Substitutions in a minibinder against an archaeal TfoX/Sxy protein

The target is a TfoX/Sxy family protein from a Candidatus Methanofastidiosa archaeon.

Target sequence: MSWNKSPPELIELFADLNEPFECERKKMFGYPVCYVNGNMFTGLYEDKIIIRLSNEEKEEALSKKELFGPFESMGKTMKQYVTIIDPLTKERSFIASWLNKSFEYTKSLPPKEKKKG

Starting binder: QEEFKVYFSPEFLFMTVDEIVDSAEDFVDLMKENNEDFTRSDLARFARIIMRLYHERADFDPEEAEELFEKLLEILEDFQ

This is the structural model for those sequences.
């Protein structure tokens, strides 16, 4: 069993950078996550930011191994996501740019109906 | 011996049964969308981790644990 906490500074940064987006803010097992039209586009996992990207943007991101890594959970790779590594060391404008790419891509996907009110 | 590498925020310790179930449903959707080899067996293992963590809570309540278990079983039974 492992308990990994997002640093408080990361939680604050994440909230600040996602403030401009029209999205639903939820928690997934205590990690903040954000949805647009019922589709998740970003969230925190451990000490990283995860973002959903198009195949082209994902390939670009993953080519930059010092900045991005894969998103893995339960021994499985989450094929549509990448992680931003060490986000507290990155320029805010860098993170904001990639969050916007993720938001715009995910916003373009077919909407999902929310379950349970 | 080692569990799946799945990390929960310490905030899990304060989540209600409904919040845990909502997170589990969202997580299942995420896994199904992003990984073709996510199986019912994987989901059962995930549910067992949830139940173990819940059982370890200082505010453990057997009646709520039973409710959580039943709701996780529903997710598992609905898994396609």
């Amino acid at each position: 069993m492992s308990w990994n906490k997002s640093p408080p500074e990361l939680i604050e940064l994440f909230a600040d950078l996602n403030e401009p987006f029209e999205c639903e803010r939820k928690k997934m097992f205590g990690y903040p996550v954000c949805y647009v039209n019922g589709n998740m586009f970003t969230g925190l996992y451990e000490d990283k930011i995860i973002i959903r990207l198009s195949n082209e943007e994902k390939e670009e991101a993953l080519s930059k191994k010092e900045l991005f890594g894969p998103f893995e959970s339960m021994g499985k790779t989450m094929k549509q996501y990448v992680t931003i590594i060490d986000p507290l060391t990155k320029e805010r404008s860098f993170i904001a740019s990639w969050l916007n790419k993720s938001f715009e891509y995910t916003k373009s996907l077919p909407p999902k109906e929310k379950k349970k009110g | 011996q080692e569990e799946f590498k799945v990390y929960f925020s310490p905030e899990f310790l304060f989540m209600t049964v409904d919040e845990i179930v909502d997170s589990a449903e969202d997580f299942v959707d995420l896994m199904k969308e992003n990984n073709e080899d996510f199986t019912r067996s994987d989901l059962a293992r995930f549910a067992r981790i949830i139940m173990r963590l819940y059982h370890e809570r200082a505010d453990f309540d057997p009646e709520e644990a039973e409710e959580l278990f039943e709701k996780l079983l529903e997710i598992l039974e609905d898994f396609q």

All structures and binding effects here are computed, with none measured in the lab.

1. What happens with F4K and N34H together? The binder's loop residue F4 rests on target M74, while N34, in helix 2, hydrogen-bonds with target K79 and Q80 and packs against M78 and Y81. Prediction: The modelled interaction gets weaker. K4 only grazes the target, and H34 reaches target R52 but loses the hydrogen bonds to Q80. Either loss could be responsible.

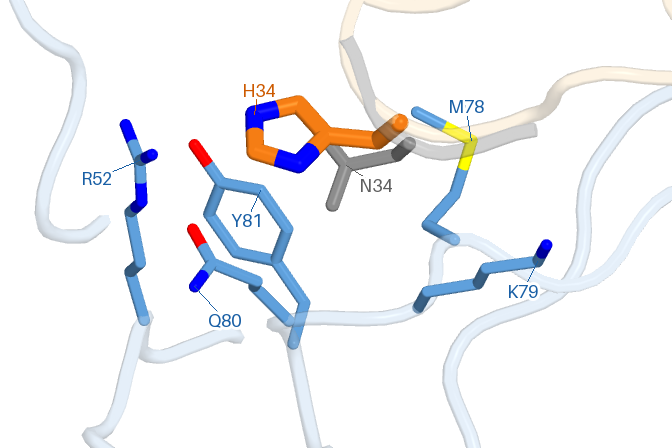
N34H beside target R52 and M78 to Y81, with the old side chain gray, the new one orange and target residues blue. Throughout, dashed lines are the polar contacts of just the one model drawn; the text counts only contacts that most of the models share.

2. How does the starting binder take E11N and F27Y? E11, in helix 1, forms a salt bridge with target K27, and F27, in helix 2, sits against target M28, F29, S73 and M74. Prediction: Expected affinity is about the same. N11 gives up the salt bridge, while Y27 keeps the ring's packing and adds a hydrogen bond to target S73. The effects may be small or may cancel.

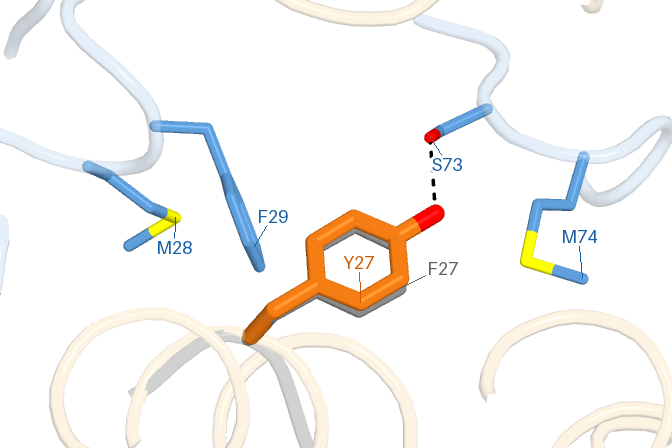
F27Y with target M28, F29, S73 and M74.

3. What about Y7M? The binder's Y7 lies in the opening loop, against target Y45. Prediction: The modelled interaction holds steady. M7 only brushes the surface, and binder K5 and V6 lose their contacts with target M74, suggesting that this loop can rearrange at little cost.

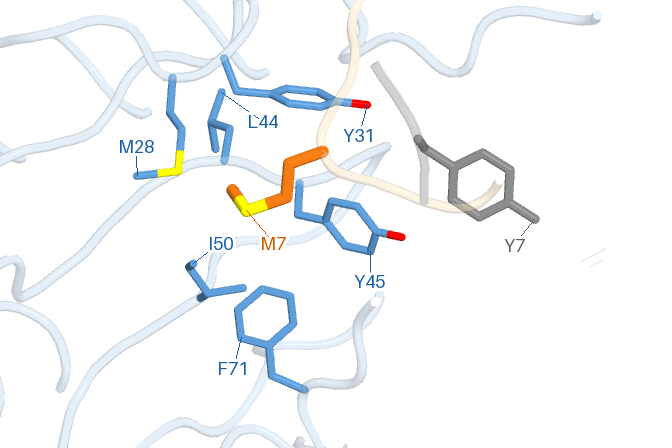
Y7M near target Y31, Y45 and I50, with the old binder laid onto the new pose.

4. What do F27K and N35H do as a pair? F27 touches target M28, F29, S73 and M74, and the binder's loop residue N35 contacts target K76 and hydrogen-bonds to the T77 backbone. Prediction: The mutant underperforms by a wide margin in silico. It has no reliable bound arrangement from which to read contacts. Placing a charge in a largely hydrophobic patch is a plausible cause, though N35H may contribute.

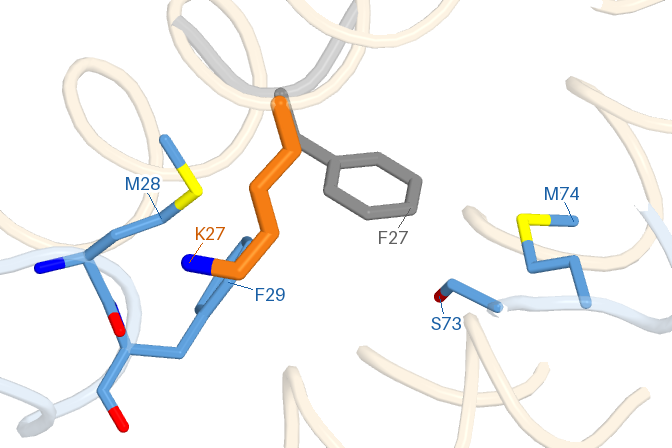
F27K laid onto the earlier design's pose, beside target M28, F29, S73 and M74.

5. How does P10Y fare? The binder's P10, in helix 1, leans on target K5. Prediction: Computed affinity is essentially unchanged. Y10 adds packing on target W3 and a backbone hydrogen bond with N4, while the binder's opening loop trades target M74 for Y31, Y45 and E46. The exchange appears to be even.

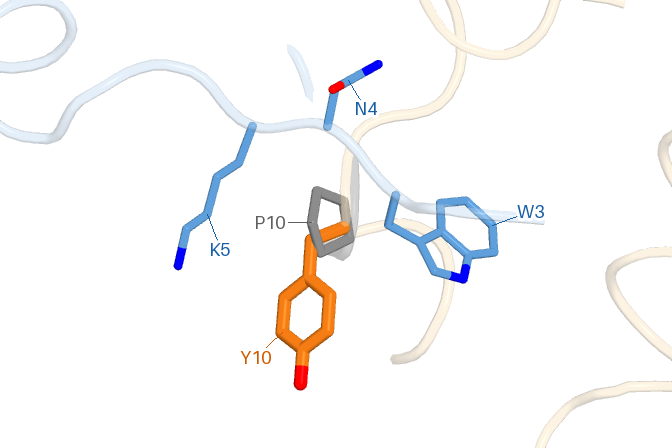
P10Y with target W3, N4 and K5.

6. What follows from introducing two lysines, E25K and L53K? E25, in helix 2, hardly reaches target K116, and L53, in helix 3, packs against target M1 and W3. Prediction: The pair is neutral in silico. K25 makes no lasting contact, while K53 stays on target W3 and hydrogen-bonds to S2. Lysine's long carbon chain may stand in for leucine here.

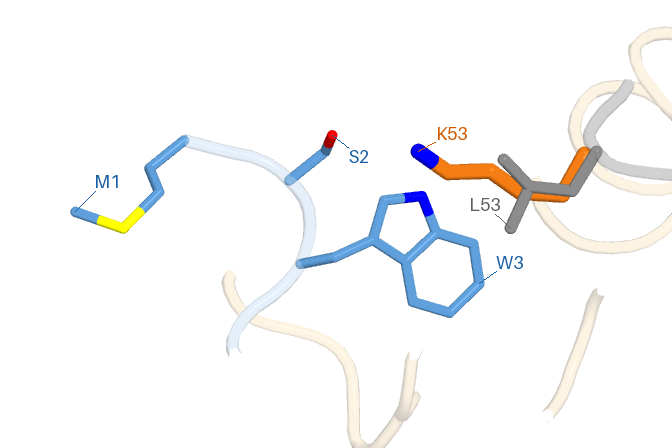
L53K with target M1, S2 and W3.

7. What if the opening loop takes F4Y and Y7G? The original rings lie against target M74 and Y45, respectively. Prediction: The mutant performs much like the parent sequence in silico. Y4 has no stable contact, and G7 hydrogen-bonds to target Y45 through its backbone. Neither ring's packing seems essential in this background.

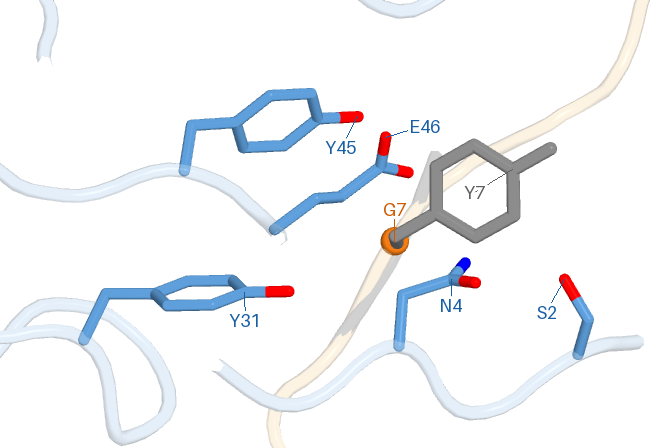
Y7G near target Y31, Y45 and E46.

8. What does shortening an acid with E33D do? E33, in helix 2, forms salt bridges with target R52 and K112, and its backbone hydrogen-bonds to Q80. Prediction: The substitution is expected to enhance affinity. D33 keeps the same partners, and binder M31 gains target M74 as some packing is lost elsewhere. The contacts offer no clear explanation, although a shorter side chain may give up less freedom on binding. E33D joins the parent sequence.

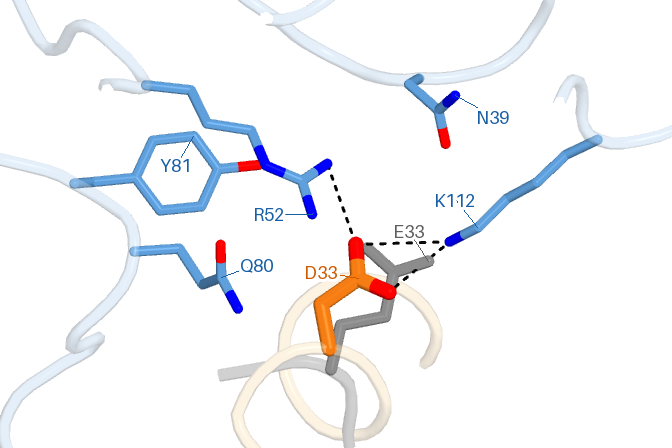
E33D with target R52, Q80, Y81 and K112.

9. What is the effect of F12M? The ring of F12, in helix 1, packs against target W3. Prediction: Modelled affinity is lower. M12 still touches W3, but binder V6 loses target M74, and Y7 loses target I50 and F71. A flat, rigid ring probably suits the tryptophan better and may help position the preceding loop.

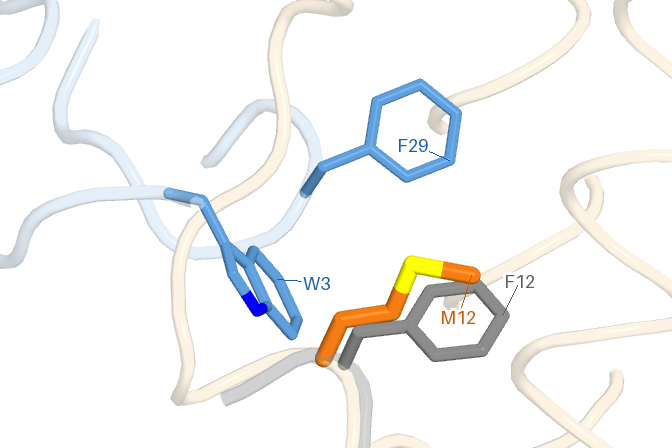
F12M with target W3 and F29.

10. How do A24S and N34Q play out in helix 2? A24 just grazes target F29, while N34 packs on target M78 and hydrogen-bonds to the K79 and Q80 backbone. Prediction: This mutant outperforms the parent sequence in silico. S24 remains marginal, whereas Q34 keeps the backbone bonds, adds packing on target Q80 and Y81, and hydrogen-bonds to the Q80 side chain. Binder D37 also gains a salt bridge with target K76. Glutamine's longer reach is a likely reason, but the substitutions are not tested separately. Both are carried forward.

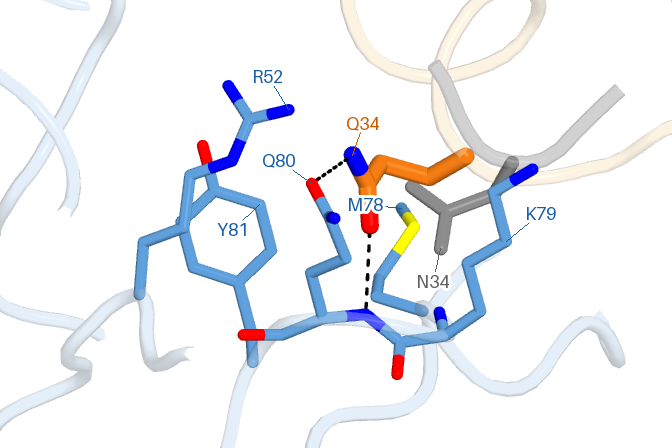
N34Q with target R52 and M78 to Y81.

11. Does E36T make a difference? E36, in the loop after helix 2, makes only glancing contact with target K79. Prediction: The modelled interaction is about as strong as before. T36 has no steady partner, and binder N35 gains a hydrogen bond to target T77 while D37 loses its salt bridge. Position 36 appears peripheral.

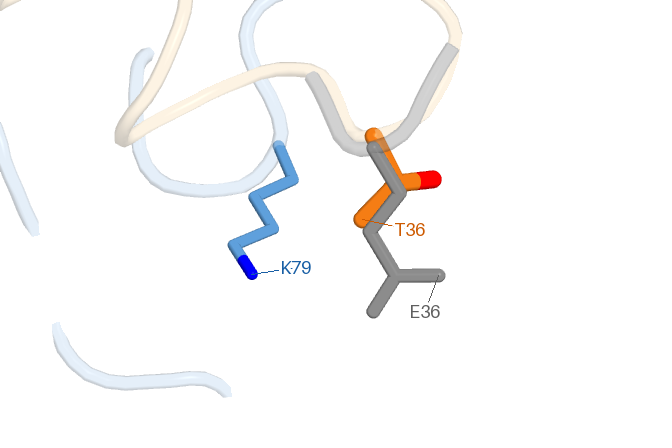
E36T beside target K79.

12. What about two charge-preserving substitutions, E2D and K5R? The binder's E2 has no regular contact, while its K5 now forms a salt bridge with target E46 and a backbone hydrogen bond with M74. Prediction: The pair is computed to be unfavorable. D2 and R5 lie by target M1, both lysine interactions are gone, and binder V6 and Y7 lose contacts too. Preserving charge seems insufficient if the loop shifts away from its partners.

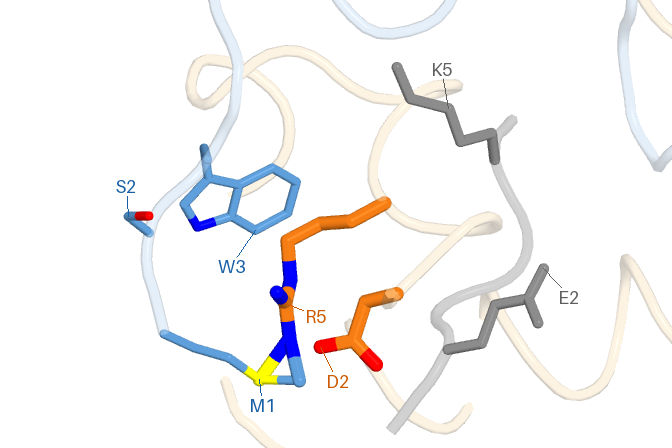
K5R and E2D near target M1, S2 and W3, with the old binder laid onto the new pose.

13. What if E2D is paired with F27Y instead? E2 has no steady partner, and F27 still sits on target M28, F29, S73 and M74. Prediction: Computed affinity stays level. D2 remains unengaged, and Y27 again adds a hydrogen bond to target S73 without evident benefit. This points to K5R as the likelier cause of the previous result.

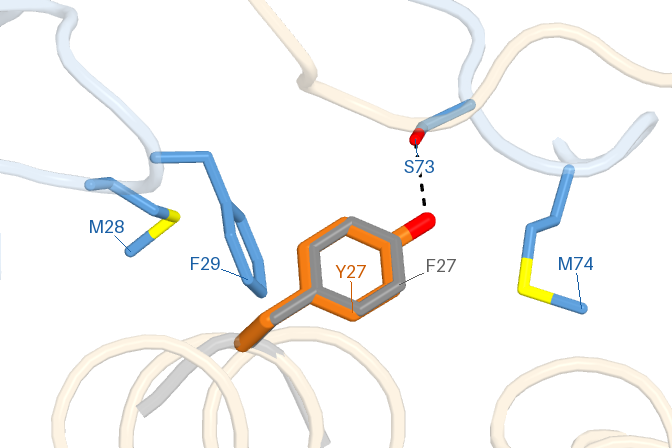
F27Y among target M28, F29, S73 and M74.

14. What does K5V do alone? The binder's K5 pairs with target E46 through its charge and with M74 through its backbone. Prediction: The substitution is expected to reduce affinity. V5 keeps the backbone bond but cannot form the salt bridge. The arginine mutant also lacks that bridge, so it probably matters.

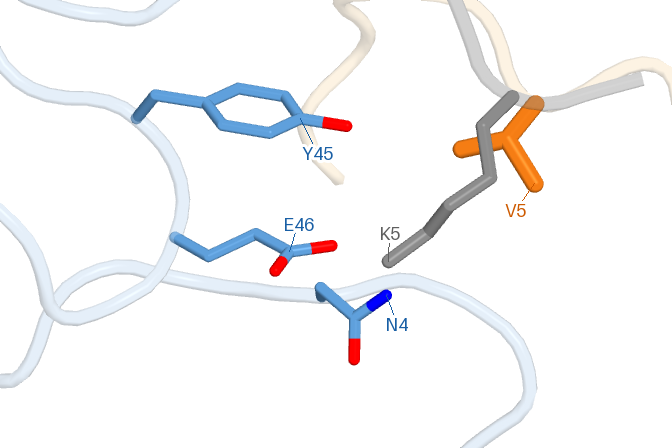
K5V near target N4, Y45 and E46.

15. How does an acid fare in F4D? In the current parent sequence, F4 rests against target G75. Prediction: There is little change in modelled affinity. D4 makes no persistent contact, and binder Y7 and F8 lose some of their hold on target L44 and Y31. The ring at position 4 again looks dispensable.

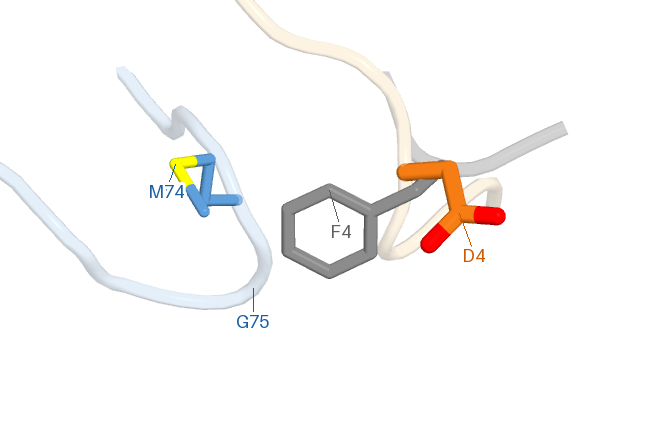
F4D beside target M74 and G75.

16. What comes of I20M? I20, in helix 2, only skims target F29. Prediction: The mutant underperforms in silico. M20 is just as marginal, and binder F12 even gains contact with target F29, so the interface does not explain the drop. Isoleucine may support the binder's own packing.

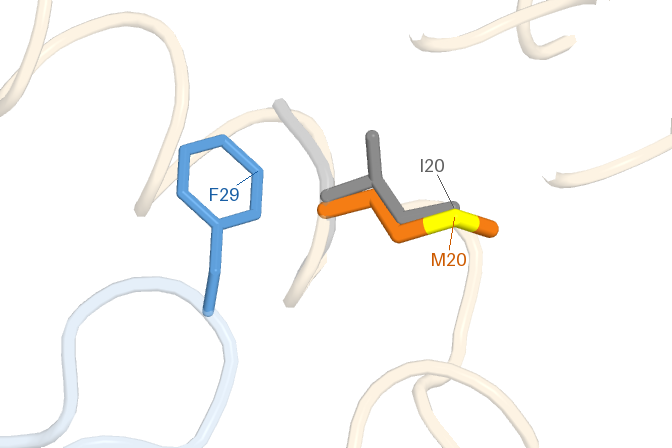
I20M beside target F29.

17. What does Q34H do on its own? The binder's Q34 packs against target M78, Q80 and Y81 and hydrogen-bonds with K79 and Q80. Prediction: The modelled interaction gets much weaker. As in the first mutant, H34 touches target R52 and lacks the hydrogen bonds to Q80. Here binder D33 also loses its salt bridge with R52. The ring probably both fails to replace the amide and disturbs the neighboring charge pair.

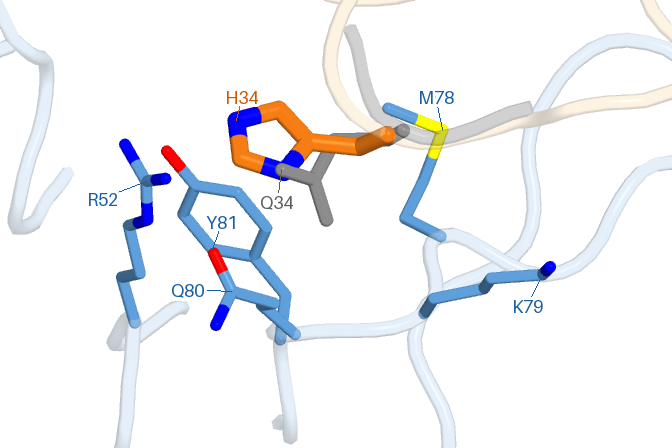
Q34H with target R52 and M78 to Y81.

The best design overall carries A24S, E33D and N34Q. It outperforms the starting binder in silico and has a confidently predicted interface.

Final binder: QEEFKVYFSPEFLFMTVDEIVDSSEDFVDLMKDQNEDFTRSDLARFARIIMRLYHERADFDPEEAEELFEKLLEILEDFQ

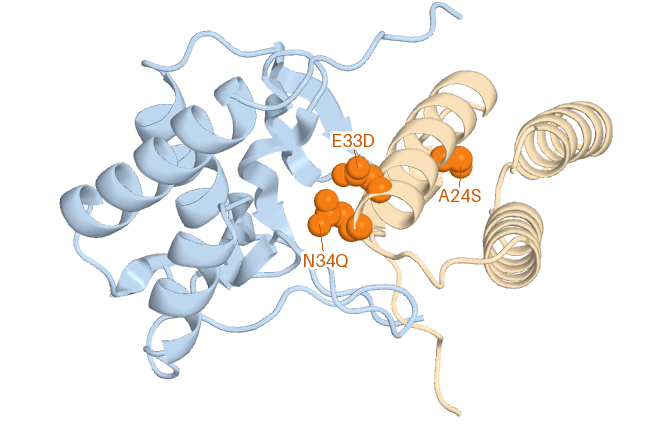
The final complex, with the target pale blue, the binder pale orange and side chains that differ from the start as orange spheres.

The predictions favor a binder whose helix 2 combines hydrophobic packing with well-placed polar groups. Position 27 suits an aromatic ring, phenylalanine or tyrosine, against target M28, F29 and M74. Binder L30, M31 and F46 extend that packing, though none is varied here. Position 33 favors aspartate facing target R52 and K112, and position 34 an amide, probably glutamine, that can hydrogen-bond with target K79 and Q80.

Elsewhere, the modelled interface prefers lysine at binder position 5 for target E46, phenylalanine at 12 for target W3, and isoleucine at 20. Positions 2, 4, 7, 10, 25, 36 and 53 look tolerant in the backgrounds tried. The predictions argue most clearly against histidine at 34, and also against methionine at 12 or 20 and losing the salt bridge at 5. Lysine at 27 looks risky too, although it is tested only alongside N35H.